# Nanobody swaps against UPF0102 protein CEN88_357

Target, the bacterial UPF0102 protein CEN88_357: MGDARKILGFRGEKRAVQFLVRKNYQILDQNLRLKFGEIDILAADGDDIVIVEVKTKTGDEMGNPLEQIDKKKRKKLLLLAREIYRLYPDRNIRIDAIGIEDNKIDHIKNAVGFE

Starting nanobody (VHH): QVQLVESGGGLVQPRGSLRLSCAASGFTVSLAAMSWYRQAPGKEREMVSTIPRRGGSVNYSDSVKGRFTISRDNAKNTVYLHMNSLKPEDTAVYYCNAIGPRNNPWGQGTQVTVSS

Modelled complex:
């Protein structure tokens, strides 16, 4: 049996993938391990290549996914974006957040800005 | 002039097998993330499998994991979907898609029908 925390995270990422596909995003990779960390979902939104950070919230957590991404995680996501830029140099790279809370999915585009 | 052409669909019995092909022209398949999607009548399009452009692991939806295999033949500039242990719920139009350096081409689709 997997850790309850891992199972919750897996279900959240699965729901996020289904959500993105319904919005006509194309899925490029999941749980992509790179030099500076792991990308939960890598997708395309038209011409944009999108790094998607998935956060599963309990009923006790407050704020949106943007408010839950601390400075250390934002720095790591920006390093990951530079690695993705090397793979897709002619594309705009964007970092989004998806928050999953019971029956709600919140999607925040450009949750982390560059420079 | 980027183009993806699927082939290999058809009518098959339950527990049967099919191999779908996606031939690319106008770009090199090793330079793109390649995916298979499917859409059944009255249902939303869903991701079936993705093979990344380099280094990464192939991905499968839970509904096909263990039964389907995606592969890439760079010499033929072609991506395959090997489908085994087919079920009636696998009936759908299967689409090939690429995310390349500049564009996101889709094929026109190939029908797979698994008789009930």
């Amino acid at each position: 049996m997997g850790d309850a925390r891992k199972i919750l995270g897996f279900r959240g990422e699965k729901r996020a993938v289904q959500f993105l596909v319904r919005k006509n995003y194309q899925i490029l990779d999941q749980n992509l391990r790179l030099k500076f960390g792991e990308i939960d979902i890598l997708a395309a939104d038209g011409d944009d290549i999108v790094i998607v950070e998935v956060k599963t919230k309990t009923g006790d957590e407050m704020g949106n996914p943007l408010e839950q991404i601390d400075k250390k995680k934002r720095k790591k996501l920006l390093l990951l974006a530079r690695e993705i830029y090397r793979l897709y140099p002619d594309r705009n790279i964007r970092i989004d957040a998806i928050g999953i809370e019971d029956n709600k999915i919140d999607h925040i585009k450009n949750a982390v800005g560059f420079e | 002039q980027v183009q993806l052409v699927e082939s290999g669909g058809g009518l098959v019995q339950p527990r049967g097998s099919l191999r779908l092909s996606c031939a690319a022209s106008g770009f090199t398949v090793s330079l793109a993330a390649m995916s298979w999607y499917r859409q059944a009548p009255g249902k939303e399009r869903e991701m079936v499998s993705t093979i990344p452009r380099r280094g990464g692991s192939v991905n499968y939806s839970d509904s096909v994991k263990g039964r389907f295999t995606i592969s890439r033949d760079n010499a033929k500039n072609t991506v395959y979907l090997h489908m085994n242990s087919l079920k009636p719920e696998d009936t759908a139009v299967y689409y090939c898609n690429a995310i390349g350096p500049r564009n996101n081409p889709w094929g026109q689709g190939t029908q797979v029908t698994v008789s009930s």

The site centers on the target's strand residues Q26 to Q30. It takes in the helix carrying V21, the strand residues A44 and I49, and the target's stretch from L87 to R91. Numbering is sequential along each chain and follows no antibody scheme.

All structures and binding outcomes here are predictions, with no affinity measurements behind them. In each round a script makes swaps in the best binder so far, the incumbent, and the variant is compared with it.

## Round 1: R53→I, N59→S, N97→Q

In the binder's CDR2, R53 lies against target L87 and Y88, hydrogen-bonding to the L87 backbone, and N59 touches target Q30. In CDR3, N97 hydrogen-bonds to target Q26.

Predicted affinity for the variant goes down sharply. No reliable binding pose emerges, so the loss cannot be traced to any one swap.

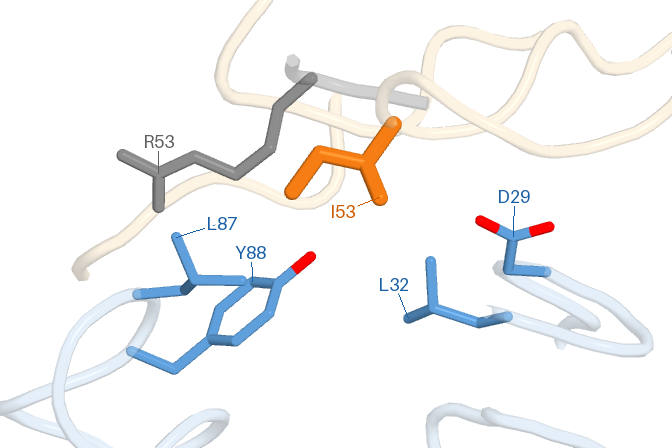
R53→I near target D29, L32, L87 and Y88, with the old side chain gray, the new one orange and target residues blue. Throughout, dashed lines are the polar contacts of just the one model drawn; the text goes by what most predictions agree on, which may be fewer bonds.

## Round 2: S57→I, I99→F

S57 in CDR2 only grazes target D29, while I99 in CDR3 rests on target Q26, L28 and A44.

After these swaps, the binder is expected to gain affinity, and it becomes the incumbent. F99 reaches target L28, A44, D47, I49, Y88 and R91, and I57 meets target Q30. The pose shifts, giving up hydrogen bonds to target N24 and I27. The ring plausibly fills a largely hydrophobic pocket better, though neither swap is tested alone.

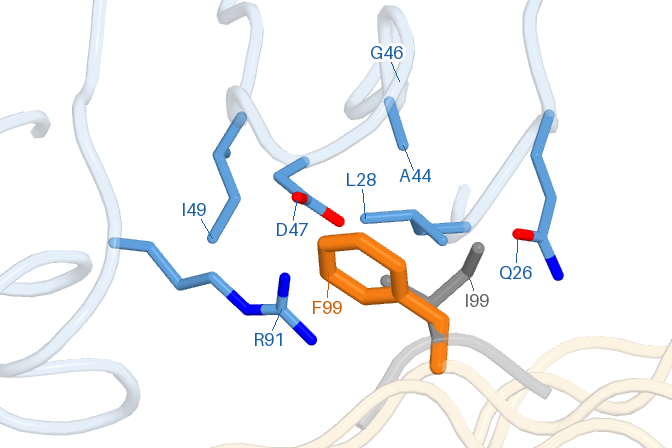
I99→F among target Q26, L28, A44, D47, I49 and R91.

## Round 3: T28→A, N103→Y

Binder T28 in CDR1 has no lasting target contact. N103 in CDR3 hydrogen-bonds through its backbone to target R91.

Modelled binding is improved, and both swaps carry forward. A28 stays off the target and Y103 keeps the backbone bond, so local contacts do not explain the gain. Elsewhere, binder Y37, D62 and P101 recover polar contacts with target I27, K14 and R91, respectively.

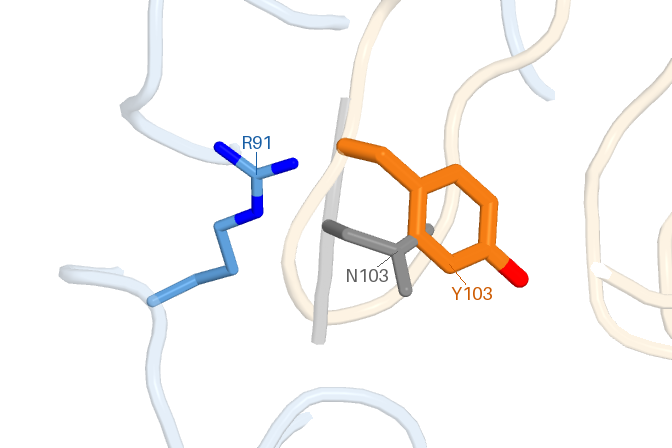
N103→Y beside target R91.

## Round 4: P52→T, R53→I, G100→D

P52 in CDR2 touches target D29, and R53 bonds to the target L87 backbone. In CDR3, the G100 backbone bonds to target R91.

Predicted affinity goes down, and the incumbent stays. In a shifted pose, T52 covers target I27 to D29, I53 pairs backbones with target L28, and D100 keeps the bond to target R91. Binder Y37 and D62 lose their holds on target I27 and K14, which may help offset those gains.

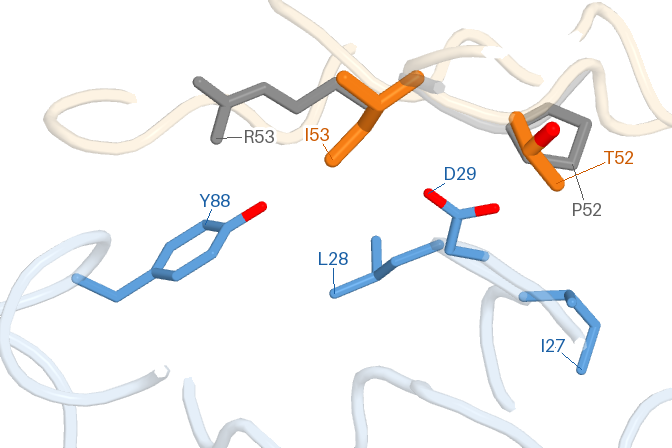
P52→T and R53→I near target I27, L28, D29 and Y88, with the old binder overlaid on the new pose.

## Round 5: P52→T, G100→D

The same swaps return with R53 left in place. P52 again starts against target D29, and G100 bonded to target R91.

The binder shows a computed loss in affinity relative to the incumbent. T52 adds target L28, but the pose shifts and polar contacts with target K14, I27 and L87 disappear. Aspartate may also suit the loop less well than flexible glycine, though the effects are not separated.

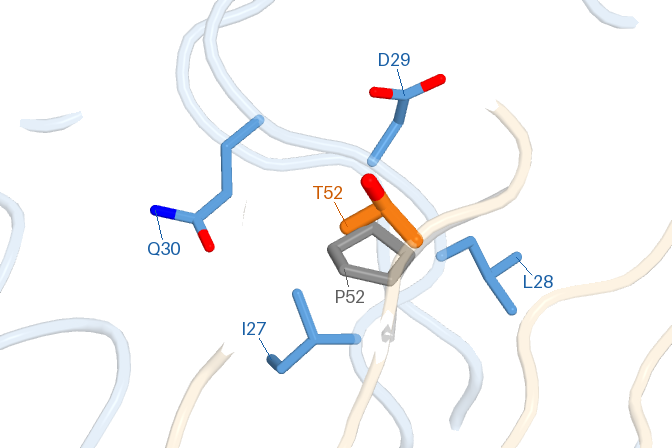
P52→T along target I27 to Q30, with the old binder overlaid on the new pose.

## Round 6: R53→Q, F99→H, Y103→D

R53 bonds to the target L87 backbone, F99 occupies the pocket around target L28 and I49, and the Y103 backbone bonds to target R91.

Predicted binding is severely impaired, with no trustworthy pose to inspect. A more polar ring may fit the pocket poorly, but either companion swap could contribute.

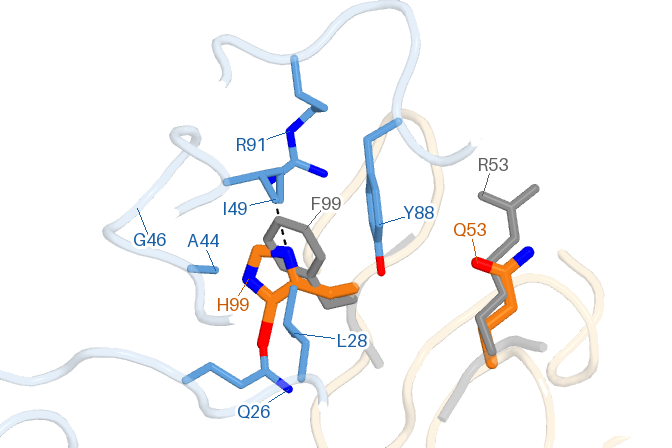
F99→H and R53→Q with target L28, A44, I49, Y88 and R91.

## Round 7: P52→T, G56→N

P52 sits against target D29, while G56, also in CDR2, has no stable partner.

Predicted affinity for this variant falls. T52 adds target L28, and N56 merely brushes target D29. As in round 5, polar contacts with target K14, I27 and L87 vanish, suggesting that the new strand contacts in these combinations do not repay what is lost.

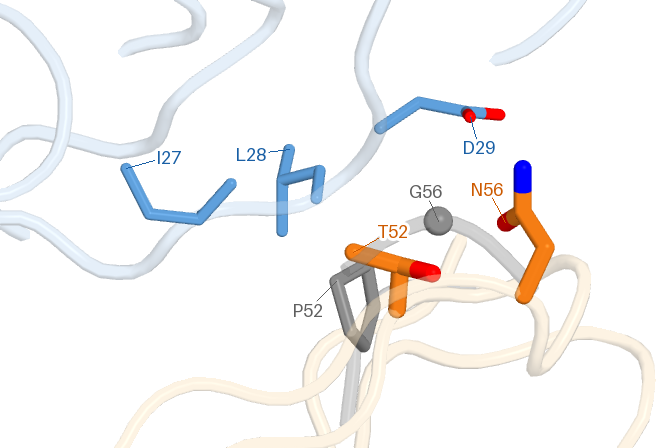
P52→T and G56→N by target I27, L28 and D29, with the old binder overlaid on the new pose.

## Round 8: P52→T, R53→I, V58→P

Within CDR2, P52 touches target D29, R53 bonds to target L87, and V58 makes no persistent contact.

After these swaps, the binder is predicted to gain affinity and becomes the incumbent. The pose shifts: T52 spans target I27 to D29, I53 pairs backbones with target L28, and binder S35 and M47 bond to target Q26 and N24. Round 4 shares the T52 and I53 contacts, so the difference lies in adding P58, keeping G100, or both. Proline may steady CDR2 in this arrangement.

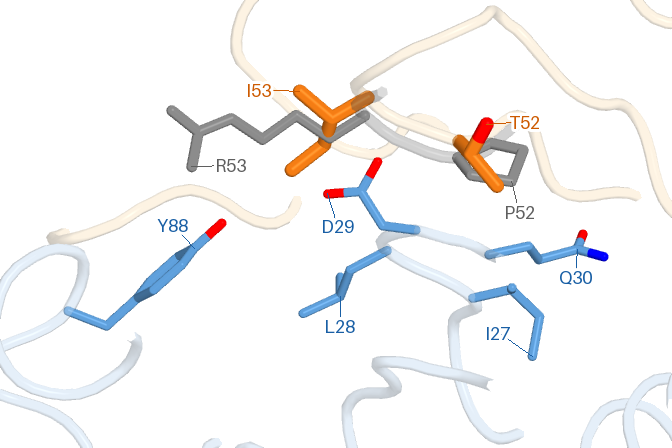
P52→T and R53→I near target I27 to Q30 and Y88, with the old binder overlaid on the new pose.

## Round 9: R54→M, P101→Y

R54 in CDR2 lies on target D29 and L32, its backbone bonding to D29. P101 in CDR3 rests on target Y88, its backbone bonding to target R91.

Modelled binding is strongly impaired. M54 retains arginine's contacts, while Y101 still touches target Y88 but loses the bond. Possible causes are a looser CDR3 and the removal of positive charge near target D29.

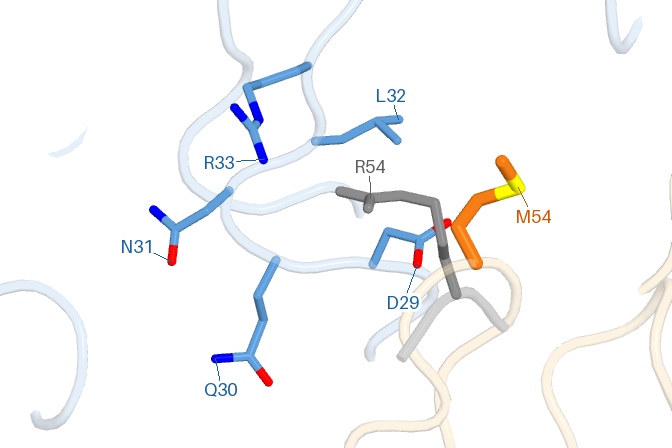
R54→M beside target D29 to R33.

## Round 10: R54→Y, N97→T, P101→L

R54 contacts target D29 and L32, N97 hydrogen-bonds to target Q26, and P101 engages target Y88 and R91.

Predicted affinity drops steeply. Y54 only leans on target D29, the shorter T97 hardly reaches target Q26, and L101 lacks the bond to target R91. Each position gives up hydrogen bonding, so the damage may be cumulative.

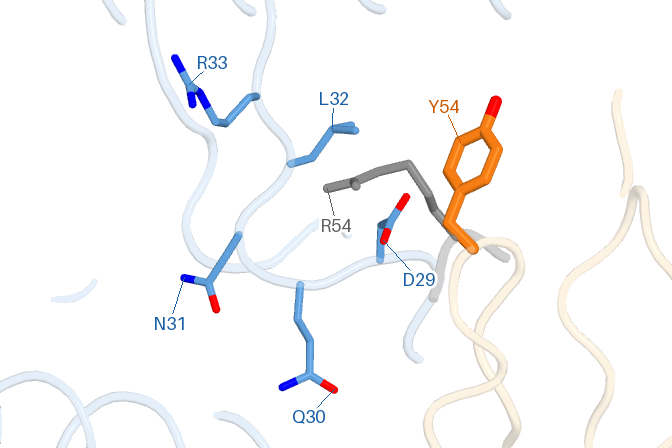
R54→Y beside target D29 to R33.

## Round 11: R54→I, F99→Y

R54 lies along target D29 and L32. F99 fills the pocket formed by target Q26, L28, A44, D47, I49, Y88 and R91.

The binder is expected to show a large loss in affinity. I54 loses target L32. Y99 gains a hydrogen bond to the target G46 backbone but leaves target D47 and Y88, and binder M47 loses packing against target N24 to Q26. Accommodating the hydroxyl may unseat the binder, although losing arginine could matter too.

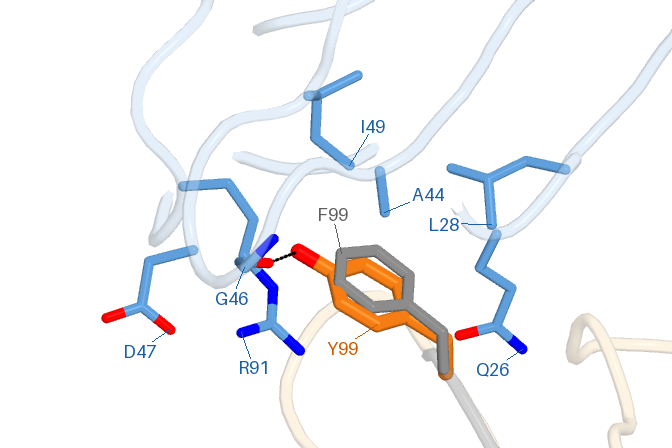
F99→Y among target Q26, L28, A44, G46, D47, I49 and R91.

## Round 12: F99→L, G100→N

F99 spans the pocket, and the neighboring G100 backbone bonds to target R91.

Computed binding is impaired. L99 reaches only target Q26 and L28, and N100 loses the bond, just skimming target Y88. Binder R102, Y103 and N104 also lose polar contacts with target D90, R91 and D47, suggesting that the original pair helps position the rest of CDR3.

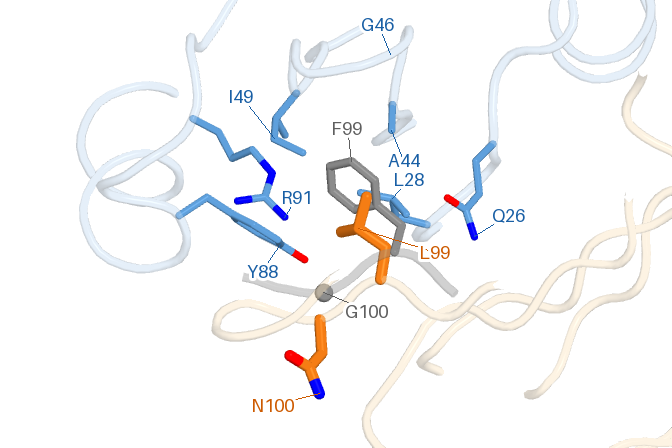
F99→L and G100→N with target Q26, L28, A44, I49, Y88 and R91.

## Round 13: A33→S, R54→Y

A33 in CDR1 touches target L28, and R54 touches target D29 and L32.

Predicted affinity goes down. S33 adds a hydrogen bond to the target I27 backbone, but Y54 keeps only its backbone bond to target D29, and I53 loses packing against target L28. Lost packing and charge probably outweigh the added bond.

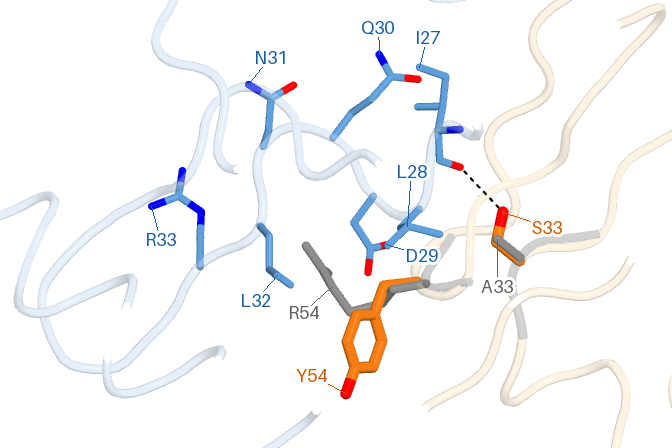
R54→Y and A33→S along target I27 to R33.

## Round 14: A33→S, F99→V

A33 and F99 both touch target L28, with F99 extending across the pocket.

After these swaps, the binder shows a predicted loss in affinity. S33 bonds to target Q26 and I27, whereas V99 reaches only target Q26 and L28. Binder G100 and N104 lose their bonds to target R91 and D47. Extra strand bonds apparently cannot make up for an underfilled pocket.

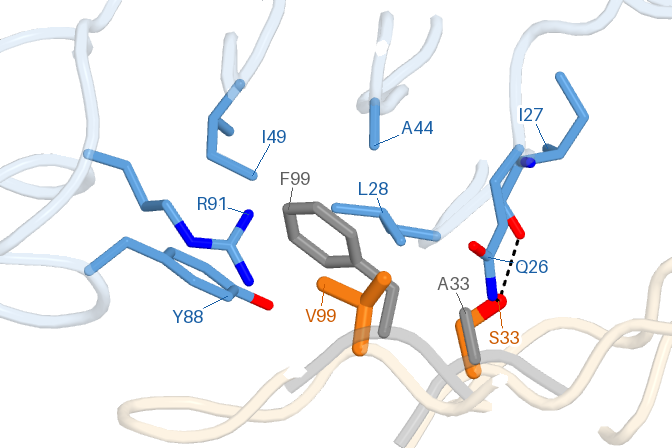
F99→V and A33→S with target Q26, I27, L28, A44, I49, Y88 and R91.

## Round 15: S35→Y, I53→D, N104→T

S35 in CDR1 hydrogen-bonds to target Q26, I53 pairs with target L28, and N104 in CDR3 hydrogen-bonds to target D47.

Modelled binding is heavily impaired. Y35 contacts target Q26 and I27, but D53 loses the backbone pairing and sits near the like-charged target D29. T104 drops the bond to target D47, and binder M47 leaves target N24 and Y25. Charge repulsion is one likely contributor.

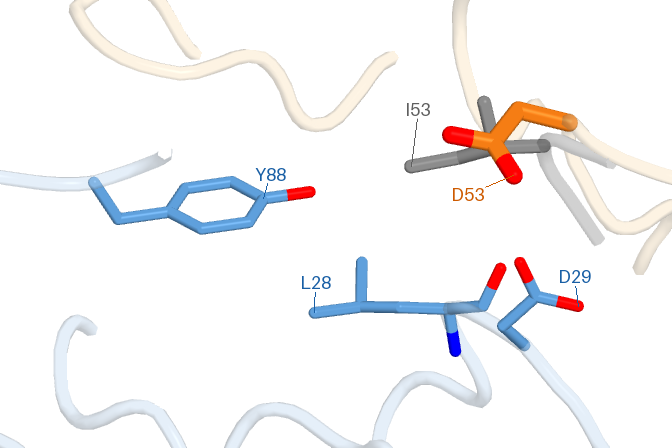
I53→D near target L28, D29 and Y88.

## Round 16: A98→P, N104→Y

In CDR3, A98 has only glancing contact with target Q26, while N104 bonds to target D47.

Predicted affinity falls sharply. Neither new residue holds a target contact, and binder R54 loses its backbone bond to target D29. Some contacts appear elsewhere, but proline's constraint or tyrosine's bulk may distort the loop.

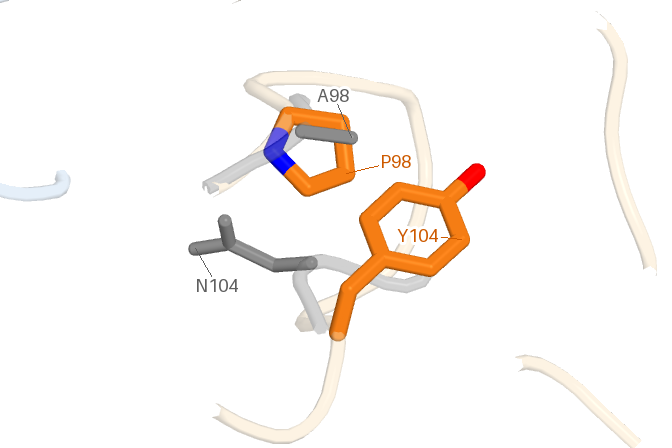
N104→Y and A98→P, with the old binder overlaid on the new pose and no target residue near enough to draw.

## Round 17: I53→M, A98→G, F99→V

I53 pairs with target L28, A98 grazes target Q26, and F99 fills the pocket.

The binder is expected to lose a great deal of affinity. M53 preserves isoleucine's contacts, but G98 has none and V99 touches only target L28. Binder R54, R102 and Y103 lose polar contacts with target D29, D90 and R91. An emptier pocket and a more flexible CDR3 are plausible causes.

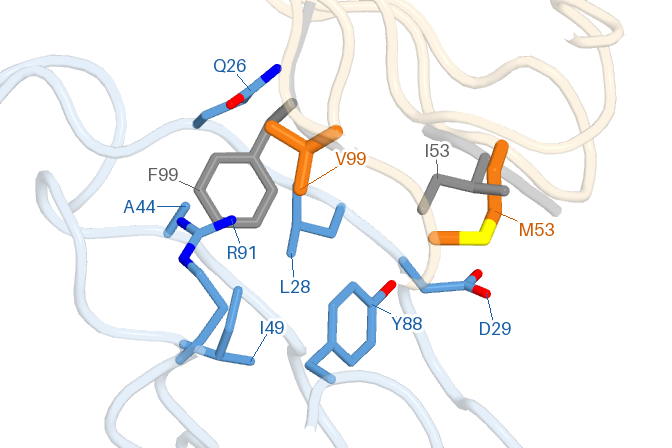
F99→V and I53→M with target Q26, L28, D29, A44, I49, Y88 and R91.

## The resulting design

The best design is the round 8 variant: QVQLVESGGGLVQPRGSLRLSCAASGFAVSLAAMSWYRQAPGKEREMVSTITIRGGIPNYSDSVKGRFTISRDNAKNTVYLHMNSLKPEDTAVYYCNAFGPRYNPWGQGTQVTVSS

It carries T28→A, P52→T, R53→I, S57→I, V58→P, I99→F and N103→Y. Its predicted binding is far better than the starting nanobody's, and its interface is modelled with confidence.

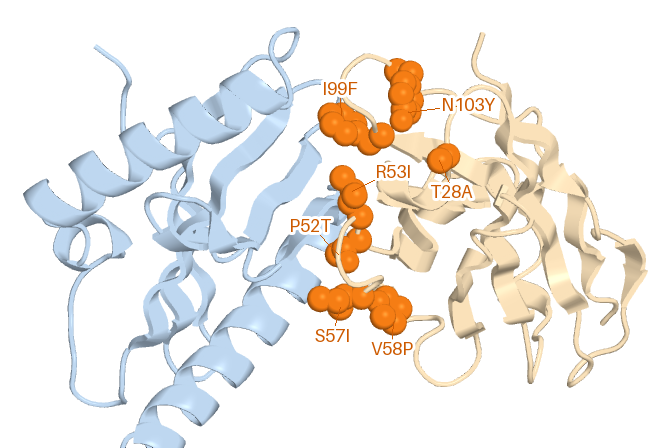
The whole final complex, with the target pale blue, the binder pale orange and side chains that differ from the start as orange spheres.

## What this target wants

Every round combines swaps, so preferences at single positions are inferences. The predictions favor phenylalanine at binder position 99, in the pocket around target L28, A44, I49 and Y88. Variants with smaller aliphatic side chains or more polar rings all fare worse. Around it, they favor a CDR3 that keeps G100 and P101, presents its backbone to target R91, and pairs R102 with target D90 and N104 with target D47.

Along the target strand, they favor binder T52 and a hydrophobic I53 paired with target L28, a combination that pays off here only with P58 and G100 present. They also favor keeping the long, positive R54 over target D29 and L32, small polar S35 and N97 at target Q26, and framework M47 against target V21 and N24 to Q26.

The predictions argue against negative charge near target D29, an underfilled pocket, and swaps that pull CDR3 away from target R91. An added hydrogen bond seldom makes up for lost packing.